# Designing a minibinder for the B3 domain of LEC2

How can a small helical protein grip a surface that mixes greasy patches with polar groups and positive charges? Covering nonpolar side chains is favorable, but polar groups stripped of water need new partners. This site on LEC2, a B3 domain-containing transcription factor from rosids, poses that problem: leucine, valine, tryptophan and methionine lie among serines, asparagines, lysines and arginines.

Target sequence: MSTFDNKKLRVLCEKELKNSDVGSLGRIVLPKRDAEANLPKLSDKEGIVVQMRDVFSMQSWSFKYKFWSNNKSRMYVLENTGEFVKQNGAEIGDFLTIYEDESKNLYFAMNGNSGLEHHHHHH

Starting binder, 91 residues: MEETLMDILEAITMNLEPAIMFAERIANGDDDTEYTKEDYEKMRRGLEIMLAIIREAIRLGINREEMEAYEREVLHSLRLIDKAIKELEKQ

The predicted pose of the binder on its target:
């Protein structure tokens, strides 16, 4: 693994989480423009497994990256996100940002928008 | 309940998630695709069919809590699609 100090991270995708992204569906919708411009090209509906590392904790997560189509548009999604959303305490309005380093390793950051404590929630 | 109803419910839930997520993306302006009124009407009809099946499952007590959550999501999606249709009709 390359050291973080020797890398410039390029933003591939930035997603403000919506109701469906944090619900029980276990899927996060990625912006179509970002996915088509910056994420691996998908040639079929099976998608691919992608691994992403949290830029803060360095914990690695695996997701299925795929698309759904309504015959006029593709919708790009990360699947199997339920545990990820739960463990990160992700809420509507939080931001998921996906980055790559120079070696094409993927990273993410989940940034809260609420201004509340993420690790101490006993109020 | 017989295998056929459970198979129908499973198929509906597999199509339900994309339908809800497309409606949300459209409402948020995150989709630059130009949909026609006919496209929206097809989406609406699909959601209405799903709603009818979900409501029947609720009446029969099949996965009631889950189906009630889906009912709320579908009703919300229908409102978003209806709003999109009304915006097109103003043109």
């Amino acid at each position: 693994m390359s050291t973080f100090d020797n890398k410039k991270l390029r933003v591939l995708c930035e997603k403000e989480l919506k109701n469906s992204d944090v619900g029980s569906l276990g899927r996060i919708v990625l912006p179509k423009r970002d996915a088509e411009a910056n994420l691996p090209k998908l040639s079929d509906k099976e998608g691919i497994v992608v691994q992403m590392r949290d830029v803060f904790s360095m914990q690695s997560w695996s997701f299925k990256y795929k698309f759904w189509s309504n015959n006029k548009s593709r919708m790009y999604v990360l699947e199997n996100t339920g545990e990820f959303v739960k463990q990160n305490g992700a809420e509507i309005g939080d931001f998921l940002t996906i980055y790559e380093d120079e070696s094409k390793n993927l990273y993410f950051a989940m940034n809260g928008n609420s201004g509340l404590e993420h690790h101490h929630h006993h109020h | 309940m017989e295998e056929t109803l459970m198979d129908i419910l499973e198929a509906i839930t597999m199509n339900l998630e994309p339908a809800i997520m497309f409606a949300e993306r459209i409402a948020n302006g995150d989709d630059d695709t130009e949909y026609t009124k006919e496209d929206y009407e097809k989406m609406r009809r699909g959601l209405e069919i799903m709603l009818a099946i979900i409501r029947e499952a609720i009446r029969l007590g099949i996965n009631r809590e889950e189906m009630e959550a889906y009912e709320r999501e579908v009703l919300h999606s229908l409102r978003l699609i209806d709003k999109a249709i009304k915006e097109l009709e103003k043109q």

The structures and every change in binding come from computation, with no measurement to confirm them. Each mutant is built from and compared with the reference, the best design up to that point. Substitutions are always in the binder.

## 1. E24D/Y35L

What does E24D/Y35L do to the starting binder? The predicted effect is negative. Originally, E24 in helix 1 hydrogen-bonds to target N19 and S20, and loop residue Y35 to target N70. A shorter acid and the loss of a hydroxyl could each disrupt these bonds, but the mutant cannot be placed reliably enough to tell.

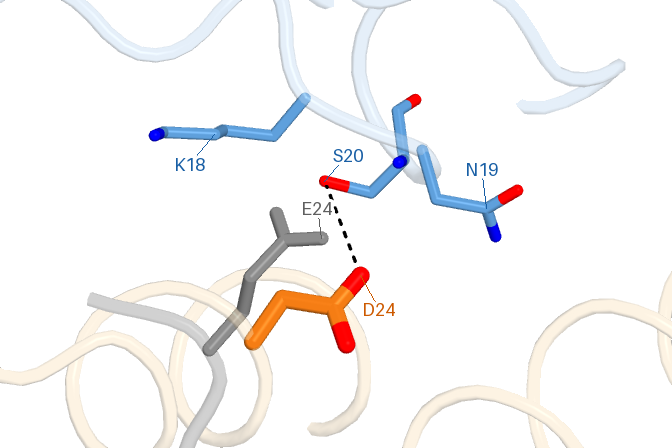
E24D beside target K18, N19 and S20, with the old side chain gray, the new one orange and target residues blue. Only one of the repeated predictions is pictured each time, with dashes for its possible hydrogen bonds; the text follows the consensus of the predictions, so the two can differ.

## 2. E34R

Does reversing a loop charge with E34R matter? Predicted affinity hardly moves. Both glutamate and arginine only graze target K72, which may explain the indifference.

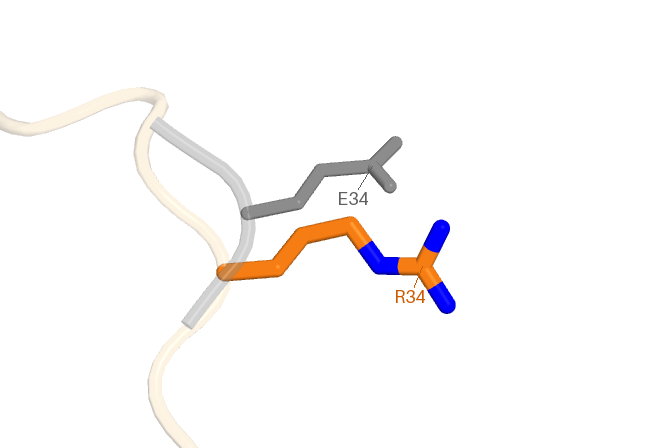
E34R, with no target residue near enough to draw.

## 3. E24L/N28L

What if helix 1 takes two leucines, E24L/N28L? The mutant comes out about level in the prediction. E24's hydrogen bonds and N28's packing on target K18 disappear, and neither leucine finds a lasting partner. New contacts from binder F22 and D30 may compensate.

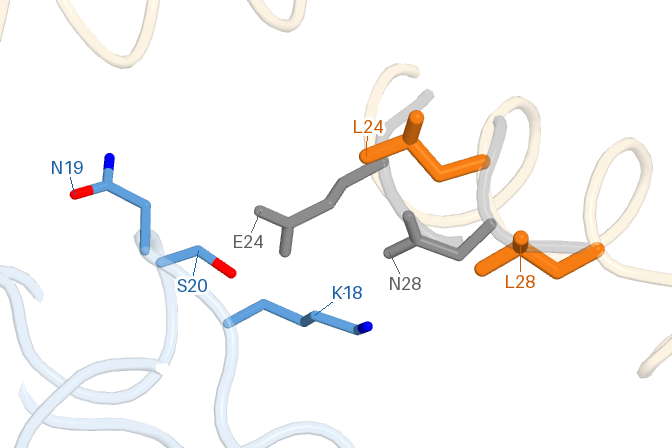
E24L/N28L near target K18, N19 and S20.

## 4. R25M

How does R25M in helix 1 fare? It is predicted to stabilize the complex and becomes the reference. Methionine gives up arginine's hydrogen bonds to target S73 and the R74 backbone but still packs on target M75, while binder F22 gains contact with S73 and R74. An uncharged side chain plausibly suits this greasy spot among positive charges.

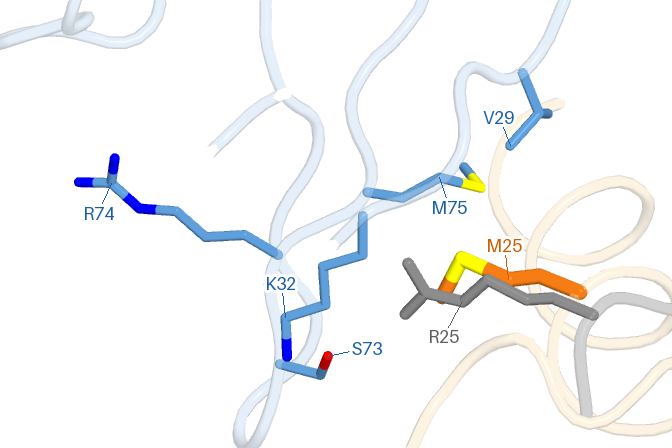
R25M with target V29, K32, S73, R74 and M75.

## 5. Y35H/Y70F

What comes of replacing two tyrosines, Y35H/Y70F? The mutant is far less likely to bind, by the model, and has no dependable placement. In the reference, Y35 engages target N70 and K72, whereas Y70 in helix 3 has no lasting contact. Suspicion falls on Y35, though neither substitution is tested alone.

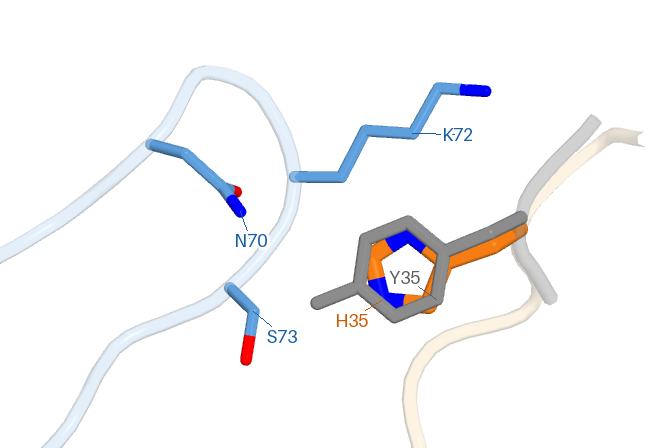
Y35H beside target N70, K72 and S73.

## 6. E73D

What happens when E73D shortens an acid in helix 3? Predicted affinity rises, and the substitution is carried forward. In the reference, glutamate hydrogen-bonds to target S24 and packs on L25; aspartate only brushes target N19 and L25. These sparser contacts do not explain the gain.

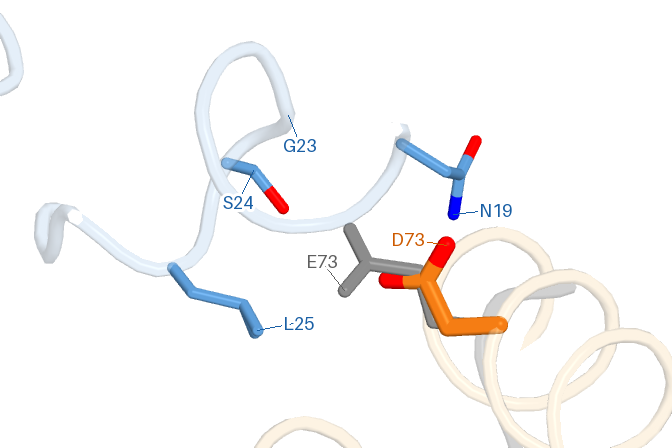
E73D near target N19, G23, S24 and L25.

## 7. E24Q

And if E24Q removes a charge while keeping the length? The predicted effect is strongly negative. Although glutamine avoids repulsion from target D21, it loses the hydrogen bonds to target N19 and S20. That loss may contribute, but E24L/N28L shed the same bonds without penalty, so it is an incomplete explanation.

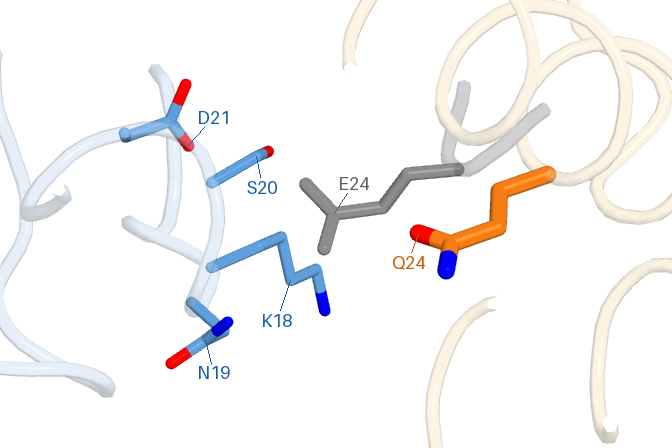
E24Q with target K18, N19, S20 and D21.

## 8. E17A

What does E17A in helix 1 change? This mutant comes out ahead in the prediction and takes over as the reference. Glutamate's salt bridge with target R27 is gone, but alanine packs on target L25, R27 and W68, and binder I20 and M21 gain contacts. A small side chain may let the helix fit more snugly.

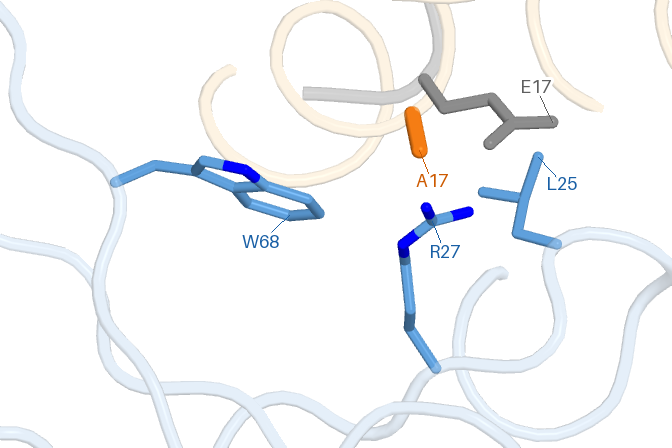
E17A against target L25, R27 and W68.

## 9. M21N/A69L

How does M21N/A69L, spanning helices 1 and 3, compare? It is more likely to bind, by the model, so both substitutions stay. Of methionine's broad footprint, asparagine keeps only target V29 and M75. Leucine packs on target N19, whereas alanine just grazed S24.

The binder also shifts: A17 leaves target L25 and R27, L16 reaches L25, and the T13 backbone hydrogen-bonds to R27. The new arrangement may explain the gain, but neither substitution can be credited alone.

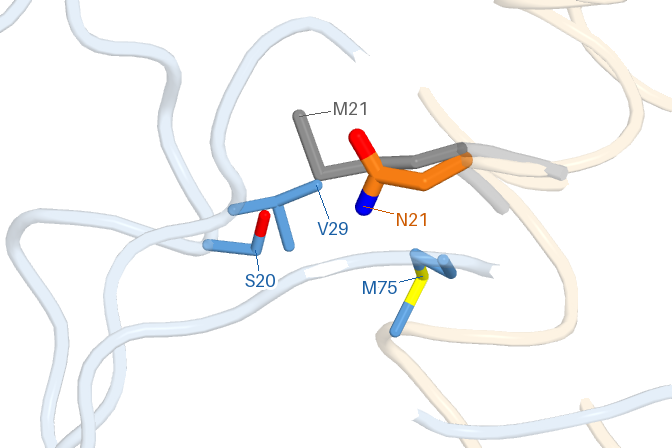
M21N with target S20, V29 and M75, the old binder overlaid on the new pose.

## 10. I12V/M14S

What about two smaller residues in helix 1, I12V/M14S? Predicted affinity falls sharply. Position 12 loses its faint contact with target L25, while position 14 still grazes target W68. The larger changes lie nearby, where binder T13, L16 and P18 lose their newly gained contacts.

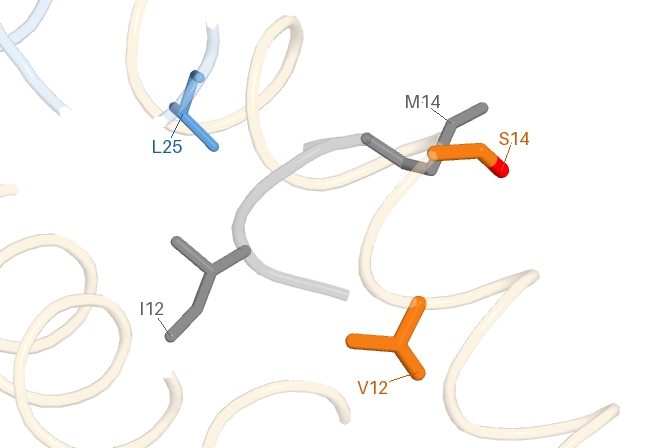
I12V/M14S near target L25.

## 11. M14S

What does M14S do alone? It is predicted to destabilize the complex greatly, so I12V is not needed for a large loss. The serine's backbone hydrogen-bonds to target R27, but T13's bond and L16's packing on target L25 vanish again. Methionine, which favors helices more than serine does, may support this segment despite scarcely meeting the target.

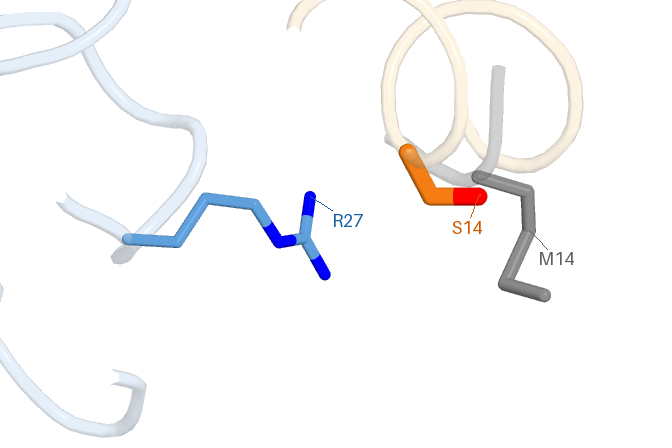
M14S beside target R27.

## 12. F22W

Does a larger ring in helix 1, F22W, make a difference? The predicted effect is neutral, so phenylalanine stays. Tryptophan keeps the packing on target N70, S73, R74 and M75 and adds S69, while binder P18 loses M75. There seems to be room for either ring.

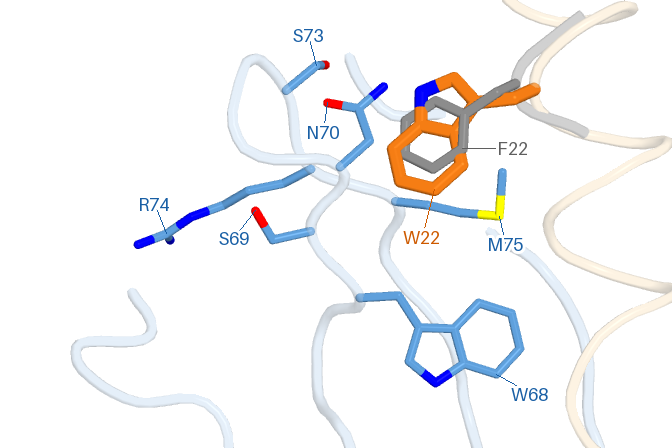
F22W among target W68, S69, N70, S73, R74 and M75.

## 13. T33S

How much does T33S, which removes one methyl group from the loop, matter? The mutant comes out far behind in the prediction. Threonine packs on target K72; serine instead hydrogen-bonds to its backbone, and binder D30 lets go of target P31 and K32. Threonine's branch may hold the loop in shape.

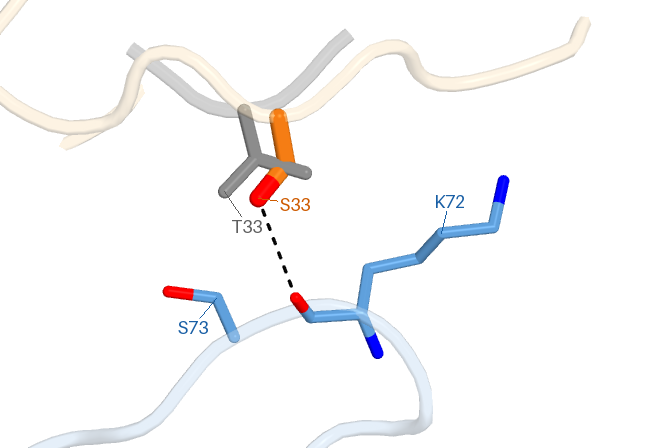
T33S with target K72 and S73.

## 14. T13L

What follows from T13L in helix 1? Predicted affinity drops steeply. The backbone hydrogen bond to target R27 disappears, and leucine only skims target L25. Binder L16, Y70 and D73 also lose contacts. Since leucine has the same backbone groups, its bulk probably acts by changing how the binder sits.

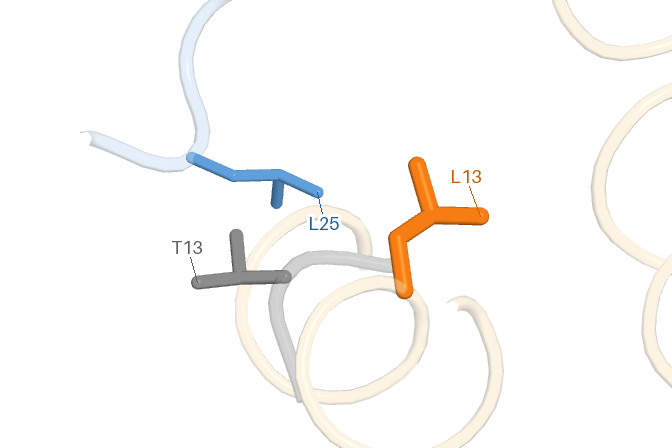
T13L near target L25, the old binder overlaid on the new pose.

## 15. I20V/E24H

Where does I20V/E24H leave helix 1? The predicted effect is heavily negative. I20 only grazes target S20, E24 has no lasting partner in this reference, and neither replacement finds one. The contacts leave the loss unexplained.

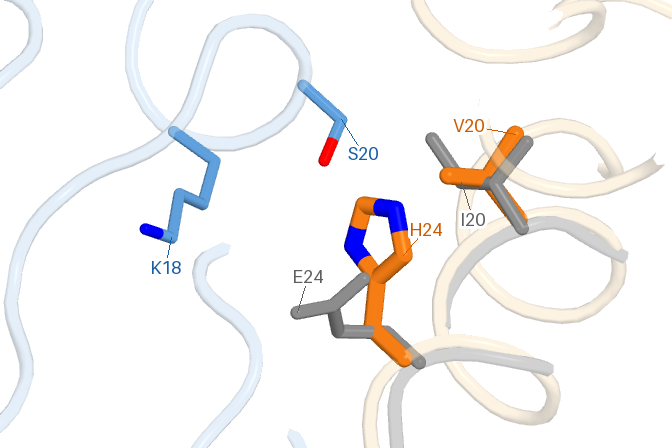
I20V/E24H near target K18 and S20.

## 16. I20H/D30E

What about pairing helix and loop substitutions in I20H/D30E? By the model, binding becomes much less likely. Histidine loses isoleucine's faint contact with target S20. D30 packs on target P31 and K32 and hydrogen-bonds to the K32 and R33 backbone; glutamate retains only the K32 bond. The longer acid may fit poorly, though I20H could also be responsible.

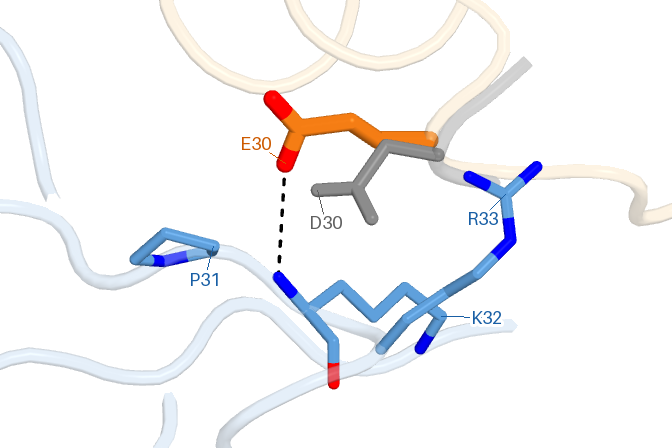
D30E beside target P31, K32 and R33.

## 17. M14S/T33S

How do the serines behave together in M14S/T33S? The pair is predicted to destabilize the complex severely, as each does alone. S14 grazes target R27 rather than W68, and S33 again trades packing on target K72 for a bond to its backbone. Binder D30 and D31 lose packing, again suggesting a disturbed loop.

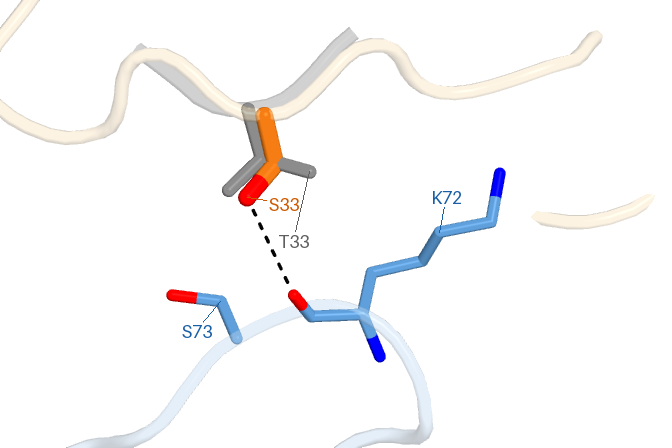
T33S near target K72 and S73.

## 18. E24H/E34P

What does E24H/E34P bring? Predicted affinity is essentially unchanged, and the reference stands. Histidine brushes target K18, and proline loses glutamate's slight contact with target K72. Tolerance of E24H here hints that I20V drives the loss in mutant 15, without proving it.

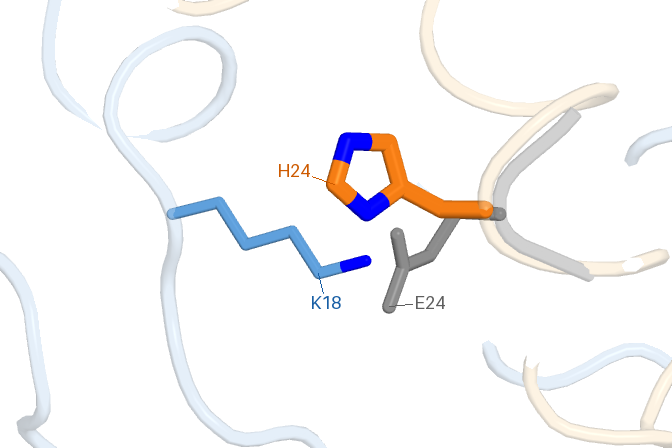
E24H beside target K18.

## What the target wants

The best design is mutant 9, which carries E17A/M21N/R25M/A69L/E73D. It comes out far ahead of the start in the prediction, with a confidently modelled interface.

Final binder: MEETLMDILEAITMNLAPAINFAEMIANGDDDTEYTKEDYEKMRRGLEIMLAIIREAIRLGINREEMELYERDVLHSLRLIDKAIKELEKQ

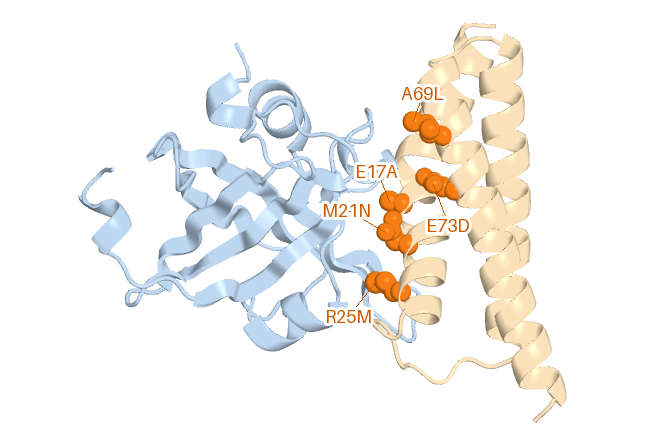
The final complex, with the target pale blue, the binder pale orange and side chains that differ from the start as orange spheres.

In binder helix 1, the predictions favor uncharged packing around target L25, V29, W68 and M75, supplied by L16, P18, N21, an aromatic ring at 22 and methionine at 25. They prefer alanine to glutamate at 17, and threonine to leucine at 13, where the backbone meets target R27.

Polar groups carry much of the rest. Binder D30 and D31 meet target K32, while T33, Y35 and the salt-bridging D39 surround target K72. In helix 3, E66 hydrogen-bonds to target S24, and L69, Y70 and the short acid D73 gather at target N19.

The predictions argue against serine at binder positions 14 and 33, and against glutamine at 24 while glutamate there is hydrogen-bonded. Replacing I20 or Y35 also looks risky, though that evidence comes only from paired substitutions. Position 34 appears tolerant. Overall, the model favors preserving how the helices and loop sit against the target over adding any single hydrogen bond.